User: The target is a NifU family SUF system FeS assembly protein from Coriobacteriia: MTGNDLYNAEFMDHVSHPDYKYEMEHPTYTHEGINPSCGDELTFSVRLADNGTIEEAAFTGHGCAISQASADIMSDLMVGRTPAEAIELCQLFGRMIRGEETDAASLEKLEDANILHDIAHMPARVKCAELAWRTLEEMLEAQGAQSSAQDGK

The starting design is a 70-residue minibinder: PSRVQKLRQMVYELHPEMKKNLKQFFDSLELIEKKKGPYTNEQMINFFEDLVHMVGPGIKKELEEFLKNN

Co-folded model of the target and the binder:
């Protein structure tokens, strides 16, 4: 697979004109993700609504087009989701990008993130695509452990 | 010509073997520029990171000089 199919205008618009790349005011959680192989750095923030859903998602940082577009696409997908749904979507994305999930009905849940599926044929770029999704998954999973620790004080 | 068009010309002159691989990348950037206006230097620097990845590190110096001159 060449880069021709990936770097279309839809993909590049996420890179050049991201909707979700900014410093969030009053985040509930902030977590940093780093891909040392490429030097990609993302700081990801969410704010939870009173009902426990993600009401706002945003990121800052620098990196290649793939990591930047992936972060913007993920942010859009996650607004309105519960943390449990968000974790499941991060895990599904991981299976897609590694070529471990090919069922079309399952992958429909990833909506526009499916434009990244061809990265499974580019193993050197998989970590770039996963960075935002792993960062959010780690953030949300740590909050479960944090809740348990607070009970134990 | 726009900065993206000048960049495309420079990359193609230095690496004519990459024309096919970079066609969609540059076509997309030019289309977006037409719709949304010229890119900032920060946006151009992000595009340079992908060009280095696709073409190789030998183009990095020319990209840095491109931004100073354009």
């Amino acid at each position: 697979m060449t880069g021709n199919d990936l770097y279309n205008a839809e993909f590049m618009d996420h890179v050049s004109h991201p909707d979700y790349k900014y410093e969030m005011e009053h985040p509930t959680y902030t977590h940093e993700g780093i891909n040392p192989s490429c030097g990609d750095e993302l700081t990801f923030s969410v704010r939870l609504a009173d009902n426990g859903t993600i009401e706002e998602a945003a990121f800052t940082g620098h990196g290649c087009a793939i990591s930047q577009a992936s972060a913007d696409i993920m942010s859009d997908l996650m607004v309105g989701r519960t943390p449990a749904e968000a974790i499941e979507l991060c895990q599904l994305f991981g299976r897609m990008i590694r070529g471990e999930e090919t069922d079309a009905a399952s992958l429909e849940k990833l909506e526009d993130a499916n434009i990244l599926h061809d990265i499974a044929h580019m193993p050197a770029r998989v970590k770039c695509a996963e960075l935002a999704w792993r960062t959010l998954e780690e953030m949300l999973e740590a909050q479960g452990a944090q809740s348990s620790a607070q009970d134990g004080k | 010509p726009s900065r993206v068009q000048k960049l495309r010309q420079m990359v193609y002159e230095l690496h004519p073997e990459m024309k096919k691989n970079l066609k969609q990348f540059f076509d997309s950037l030019e289309l977006i520029e037409k719709k949304k206006g010229p890119y900032t230097n920060e946006q151009m620097i992000n595009f340079f990171e992908d060009l280095v990845h696709m073409v190789g590190p030998g183009i990095k110096k020319e990209l840095e000089e491109f931004l100073k001159n354009n």

Where does it sit?

Advisor: The binder's second helix lies along the target's Asn4 to His17 stretch, while its third reaches target Ser16, Cys64, Ala65 and Arg125. All structures and binding outcomes here are computed, not measured.

User: What does Gln24→His/His53→Tyr do to the binder?

Advisor: Gln24, in helix 2, hydrogen-bonds to the target backbone at Asn4, Asp5 and Tyr7; His53, in helix 3, bonds to target Arg125. The pair is predicted to diminish binding sharply and is dropped. No reliable pose emerges, though histidine may be unable to reproduce glutamine's backbone bonds.

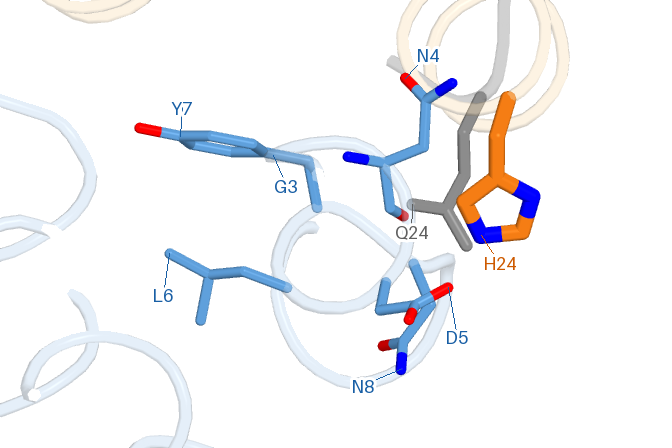
Gln24→His near target Asn4, Asp5 and Tyr7, with the old side chain gray, the new orange and target residues blue. Each close-up shows one of several predicted models, with close polar atoms joined by dashes; the description keeps to bonds found in a majority of the models.

User: And Lys20→Glu/Lys36→Tyr?

Advisor: In helix 2, Lys20 makes a backbone hydrogen bond with target Asn4, while Lys36 forms a salt bridge with target Asp13 and touches His17. Predicted binding is essentially unchanged, so the start remains the working design. Glu20 only grazes Asn4. Tyr36 hydrogen-bonds to Asp13 and still meets His17, perhaps compensating for the lost bridge.

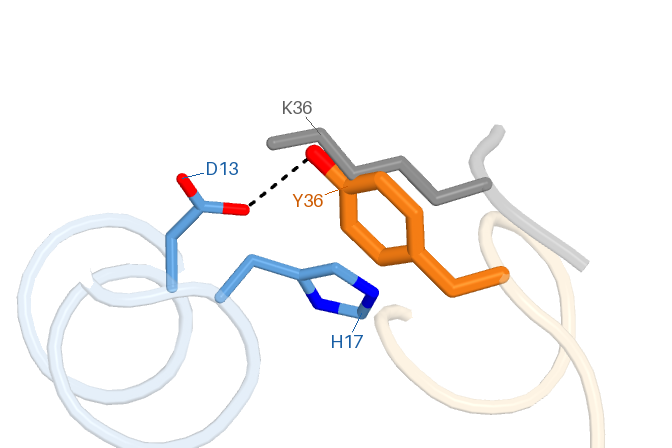
Lys36→Tyr beside target Asp13 and His17.

User: What about Lys20→Arg/Leu31→Phe?

Advisor: Lys20 has that bond to target Asn4, and Leu31, on the same helix, brushes target Ala9. This design is less likely to bind, by the model, and is set aside. Its placement is uncertain, so contacts offer no explanation.

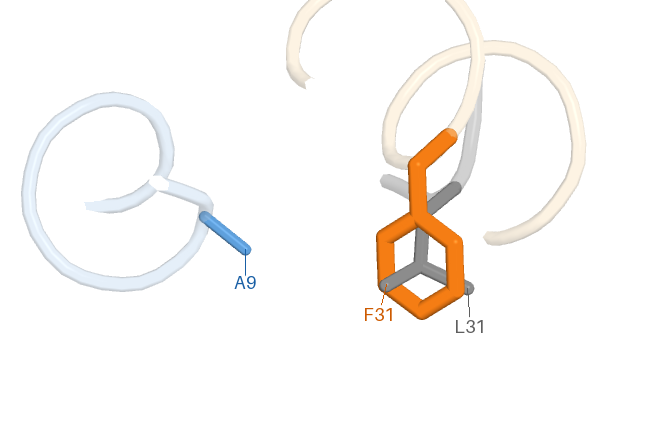
Leu31→Phe near target Ala9.

User: How does Ser28→Val/Asn46→Leu fare?

Advisor: Ser28, in helix 2, hydrogen-bonds to the backbone of target Tyr7 and Ala9; Asn46, in helix 3, skims target Lys21 and Gly63. These swaps are expected to hurt badly and are discarded. There is no dependable pose, but losing serine's hydroxyl against the backbone is a plausible cost.

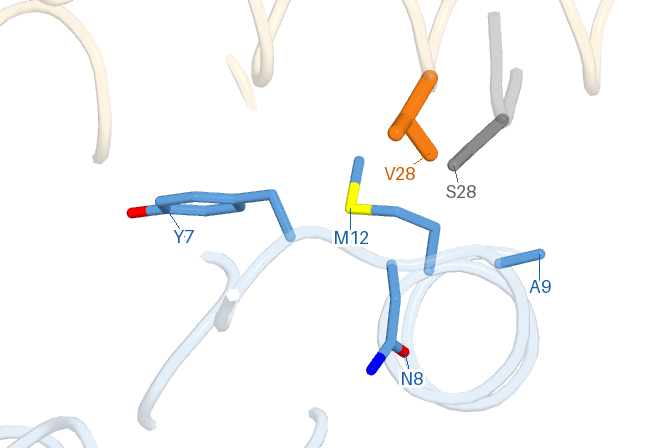
Ser28→Val among target Tyr7, Asn8, Ala9 and Met12.

User: And Leu22→Val/Gln24→Phe?

Advisor: Leu22, in helix 2, hardly reaches target Asn4, whereas Gln24 holds the target backbone. Predicted binding diminishes greatly, and the start stays. The pose is unresolved. Both designs replacing Gln24 fare poorly, suggesting its amide matters, though neither changes it alone.

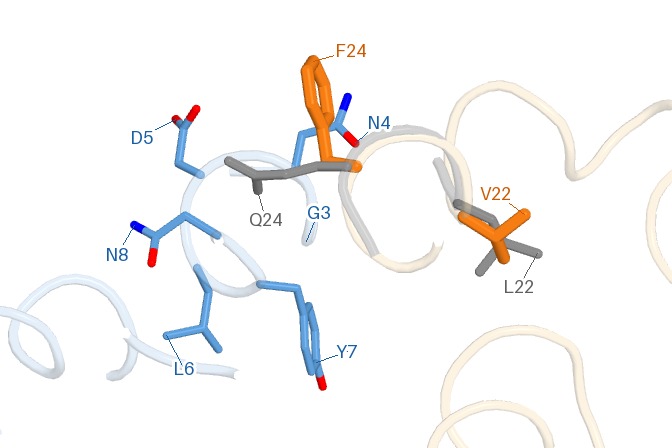
Leu22→Val/Gln24→Phe laid onto the earlier pose, beside target Gly3 through Asn8.

User: What happens with Lys36→Tyr/Asp50→Glu?

Advisor: Lys36 pairs with target Asp13; Asp50, in helix 3, touches target Cys64 and bonds to Ala65's backbone. The combination is predicted to boost binding and becomes the working design. Tyr36 again bonds to Asp13. Glu50 keeps the Ala65 bond and adds a hydrogen bond to target Tyr7 and a salt bridge to Arg125, which loses its bond to binder His53. That network may explain the gain, although neither swap is isolated.

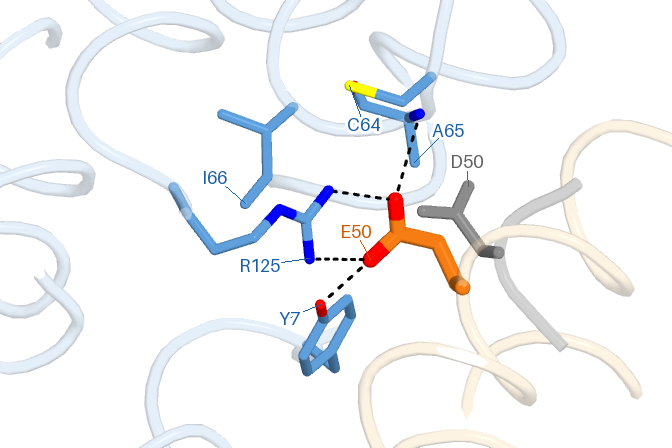
Asp50→Glu among target Tyr7, Ala65 and Arg125.

User: What about Tyr36→Asn/His53→Tyr?

Advisor: Tyr36 engages target Asp13 and His17, and His53 rests against target Arg125. The change is expected to hurt and is not kept. Tyr53 finds the backbone of target Cys38, but Asn36 makes no lasting contact, probably because it is too short.

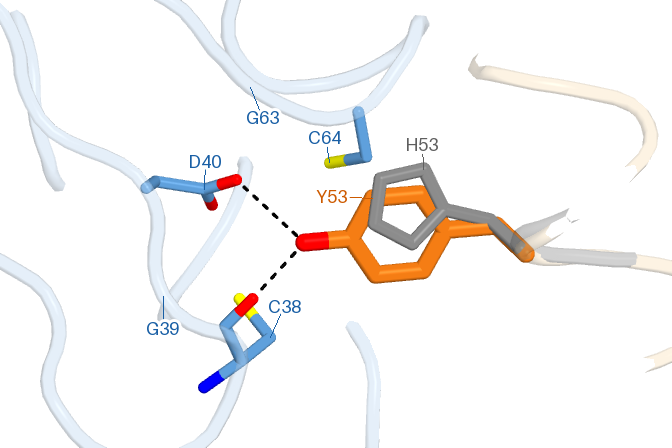
His53→Tyr near target Cys38 and Cys64, with the old binder laid onto the new pose.

User: And Tyr39→Leu/Glu49→Phe?

Advisor: Tyr39, in a loop, leans on target Ser16; Glu49, in helix 3, only grazes target His62, Gly63 and Cys64. By the model, this design is more likely to bind, and both swaps carry forward. Leu39 has no consistent contact, while Phe49 covers Gly63 and Cys64, and binder Lys35 gains a salt bridge to target Asp13. A flat ring may suit the exposed glycine backbone, but the credit belongs to the pair.

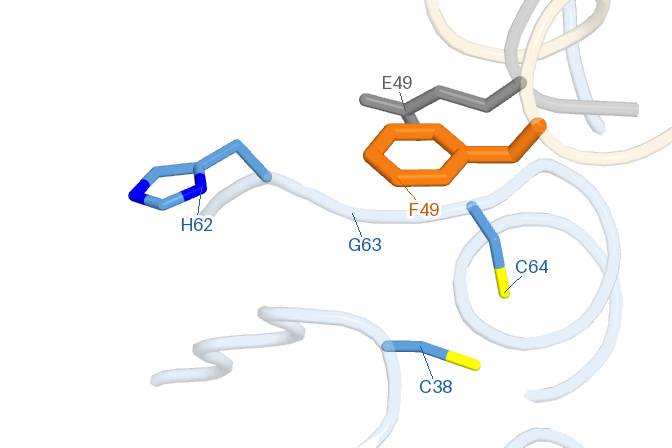
Glu49→Phe beside target His62, Gly63 and Cys64.

User: What does Glu50→Asn do alone?

Advisor: Glu50 now links target Tyr7, Arg125 and the backbone of Ala65 and Ile66. The swap is predicted to diminish binding severely, so glutamate stays. No trustworthy pose results; a neutral amide cannot form the salt bridge, which probably undermines the network.

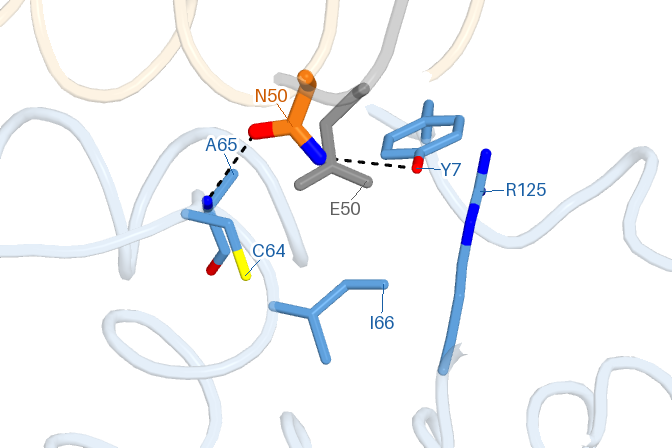
Glu50→Asn near target Tyr7, Ala65, Ile66 and Arg125.

User: And Phe47→Tyr/Glu50→Gln?

Advisor: Phe47, in helix 3, nestles against target Met12, Val15 and Ala65, and Glu50 holds its polar network. The model makes this design far less likely to bind, with no clear pose, and it is dropped. Glutamine preserves length but removes charge, while tyrosine brings a hydroxyl to a nonpolar patch. Either could be responsible.

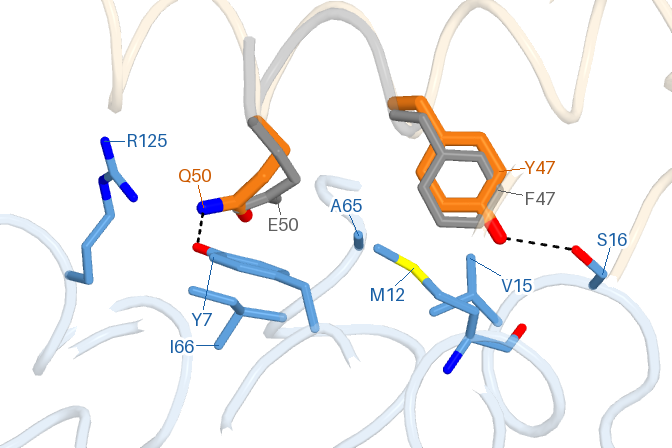
Phe47→Tyr/Glu50→Gln among target Tyr7, Met12, Val15 and Arg125.

User: How about Asn46→Pro?

Advisor: Asn46 touches target Val15 and shares a backbone-to-backbone hydrogen bond with target Ala65. Proline is expected to help and joins the working design. It preserves both interactions and adds packing against target Ala65 and Gln68. Proline often disrupts helices, but here its compact ring seems to fit the surface.

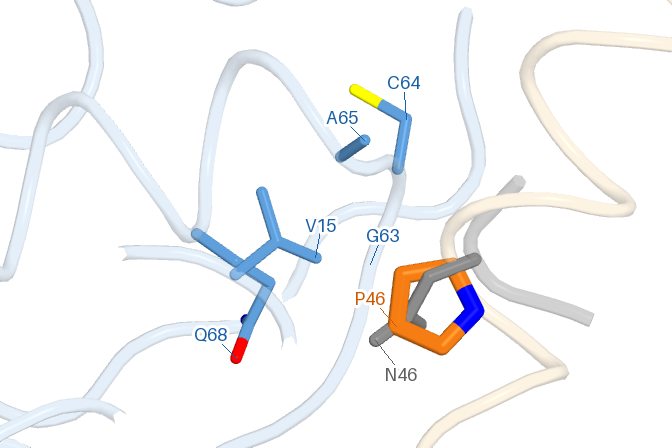
Asn46→Pro beside target Val15, Ala65 and Gln68.

User: What follows from Asn21→Glu/Glu50→Leu?

Advisor: Asn21, in helix 2, has no stable target partner; Glu50 bonds to target Tyr7, Ala65, Ile66 and Arg125. Binding is predicted to diminish steeply, so neither swap stays. Glu21 remains unengaged. Leu50 still touches Tyr7 and Ala65 but loses the polar bonds, suggesting packing alone is insufficient.

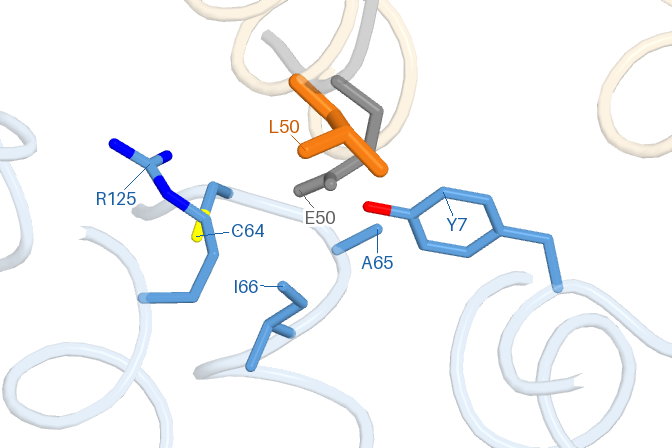
Glu50→Leu near target Tyr7, Ala65 and Arg125.

User: And Ser28→Tyr/Leu39→Phe?

Advisor: Ser28 bonds to target Tyr7's backbone, while Leu39 lightly brushes target Ser16 and His17. Together the swaps are expected to hurt greatly and are rejected. Both rings find contacts, Tyr28 with target Asn8, Ala9 and Met12, and Phe39 with Ser16 and His17. However, the backbone bond disappears, hinting that position 28 needs a small polar side chain.

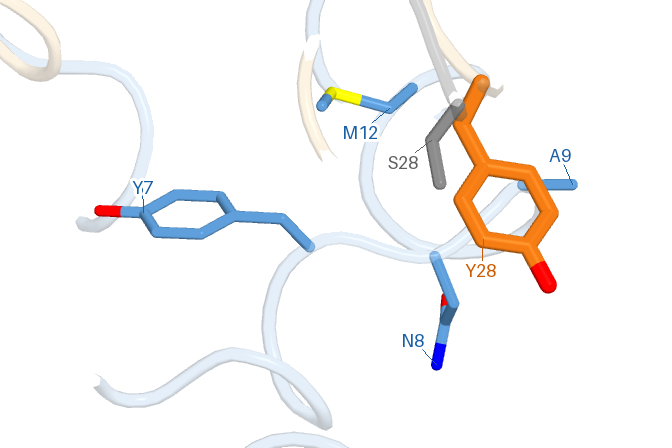
Ser28→Tyr among target Tyr7, Asn8, Ala9 and Met12.

User: What about Pro46→Met/Glu50→Leu?

Advisor: Pro46 sits against target Val15, Ala65 and Gln68, and both it and Glu50 bond to Ala65's backbone. This design is much less likely to bind, by the model, leaving the working design unchanged. Met46 keeps the packing partners without the backbone bond, and Leu50 again lacks the polar network. Both losses may contribute.

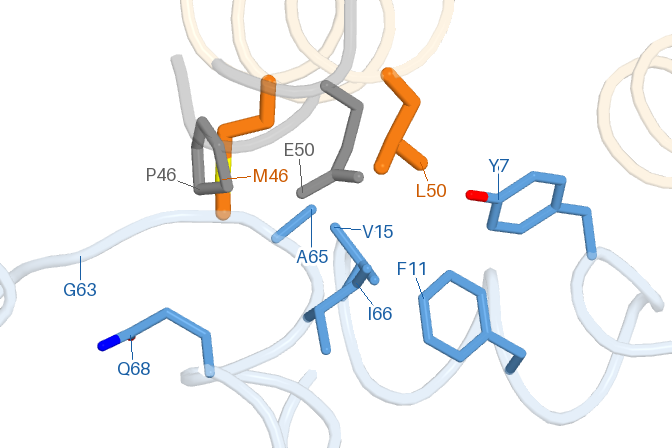
Pro46→Met/Glu50→Leu near target Tyr7, Val15, Ala65 and Gln68.

User: And Pro46→Ile by itself?

Advisor: Pro46 starts with those same three target partners. Isoleucine is predicted to diminish binding, so proline stays. Ile46 meets target Val15 and Ala65 but loses Gln68 and the backbone bond, and binder Phe47 and Phe49 each lose some packing. Its branched side chain may shift how the helix sits.

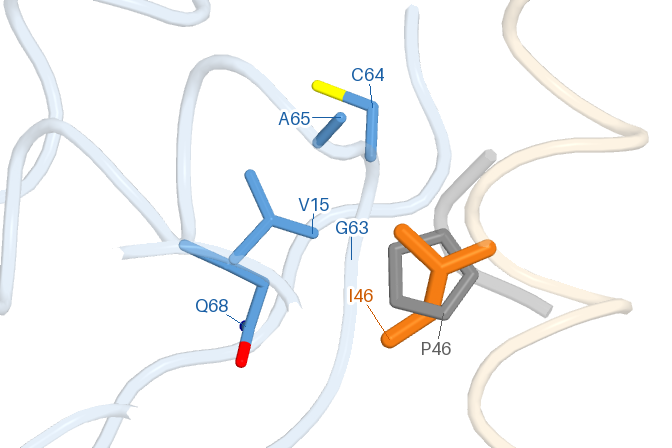
Pro46→Ile beside target Val15, Ala65 and Gln68.

User: How does Glu50→Asp/His53→Phe compare?

Advisor: Glu50 forms its network around target Arg125, which His53 also touches. The pair is expected neither to help nor to hurt appreciably, and the working design stands. Asp50 retains the salt bridge and bonds to target Tyr7 and Ala65, though not Ile66; Phe53 lies against target Ala124 and Arg125. Charge therefore seems more important than length at position 50.

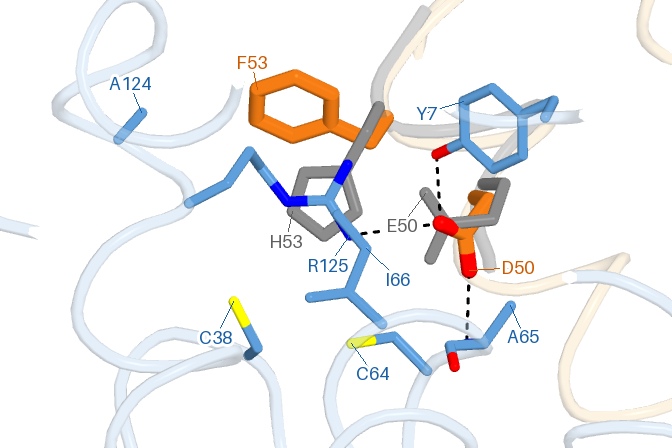
Glu50→Asp/His53→Phe among target Tyr7, Ala65, Ala124 and Arg125.

User: Which design is best overall?

Advisor: The one carrying Lys36→Tyr/Tyr39→Leu/Asn46→Pro/Glu49→Phe/Asp50→Glu. By the model, it is far more likely to bind than the start, and its interface is confidently predicted.

Its sequence is: PSRVQKLRQMVYELHPEMKKNLKQFFDSLELIEKKYGPLTNEQMIPFFFELVHMVGPGIKKELEEFLKNN

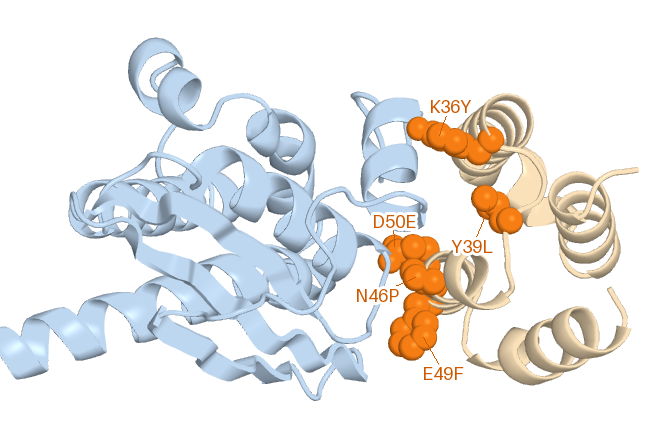
The whole final complex, with the target pale blue, the binder pale orange and side chains that differ from the start as orange spheres.

User: What does this target want from a binder?

Advisor: In helix 3, the predictions favor a carboxylate at position 50, joining target Tyr7, Arg125 and the Ala65 backbone. They also favor proline at 46, against target Val15, Ala65 and Gln68. Phenylalanines at 47 and 49 supply neighboring packing, though the evidence for each comes from paired swaps.

In helix 2, they favor Gln24 and a small Ser28 for hydrogen bonds to the target's N-terminal loop, and a long polar side chain at 36, tyrosine or lysine, reaching target Asp13 and His17.

They argue against neutral residues at 50, isoleucine at 46 and, less directly, rings at 24, bulk at 28 or a short side chain at 36. Above all, they discourage trading hydrogen bonds to the target backbone for packing alone.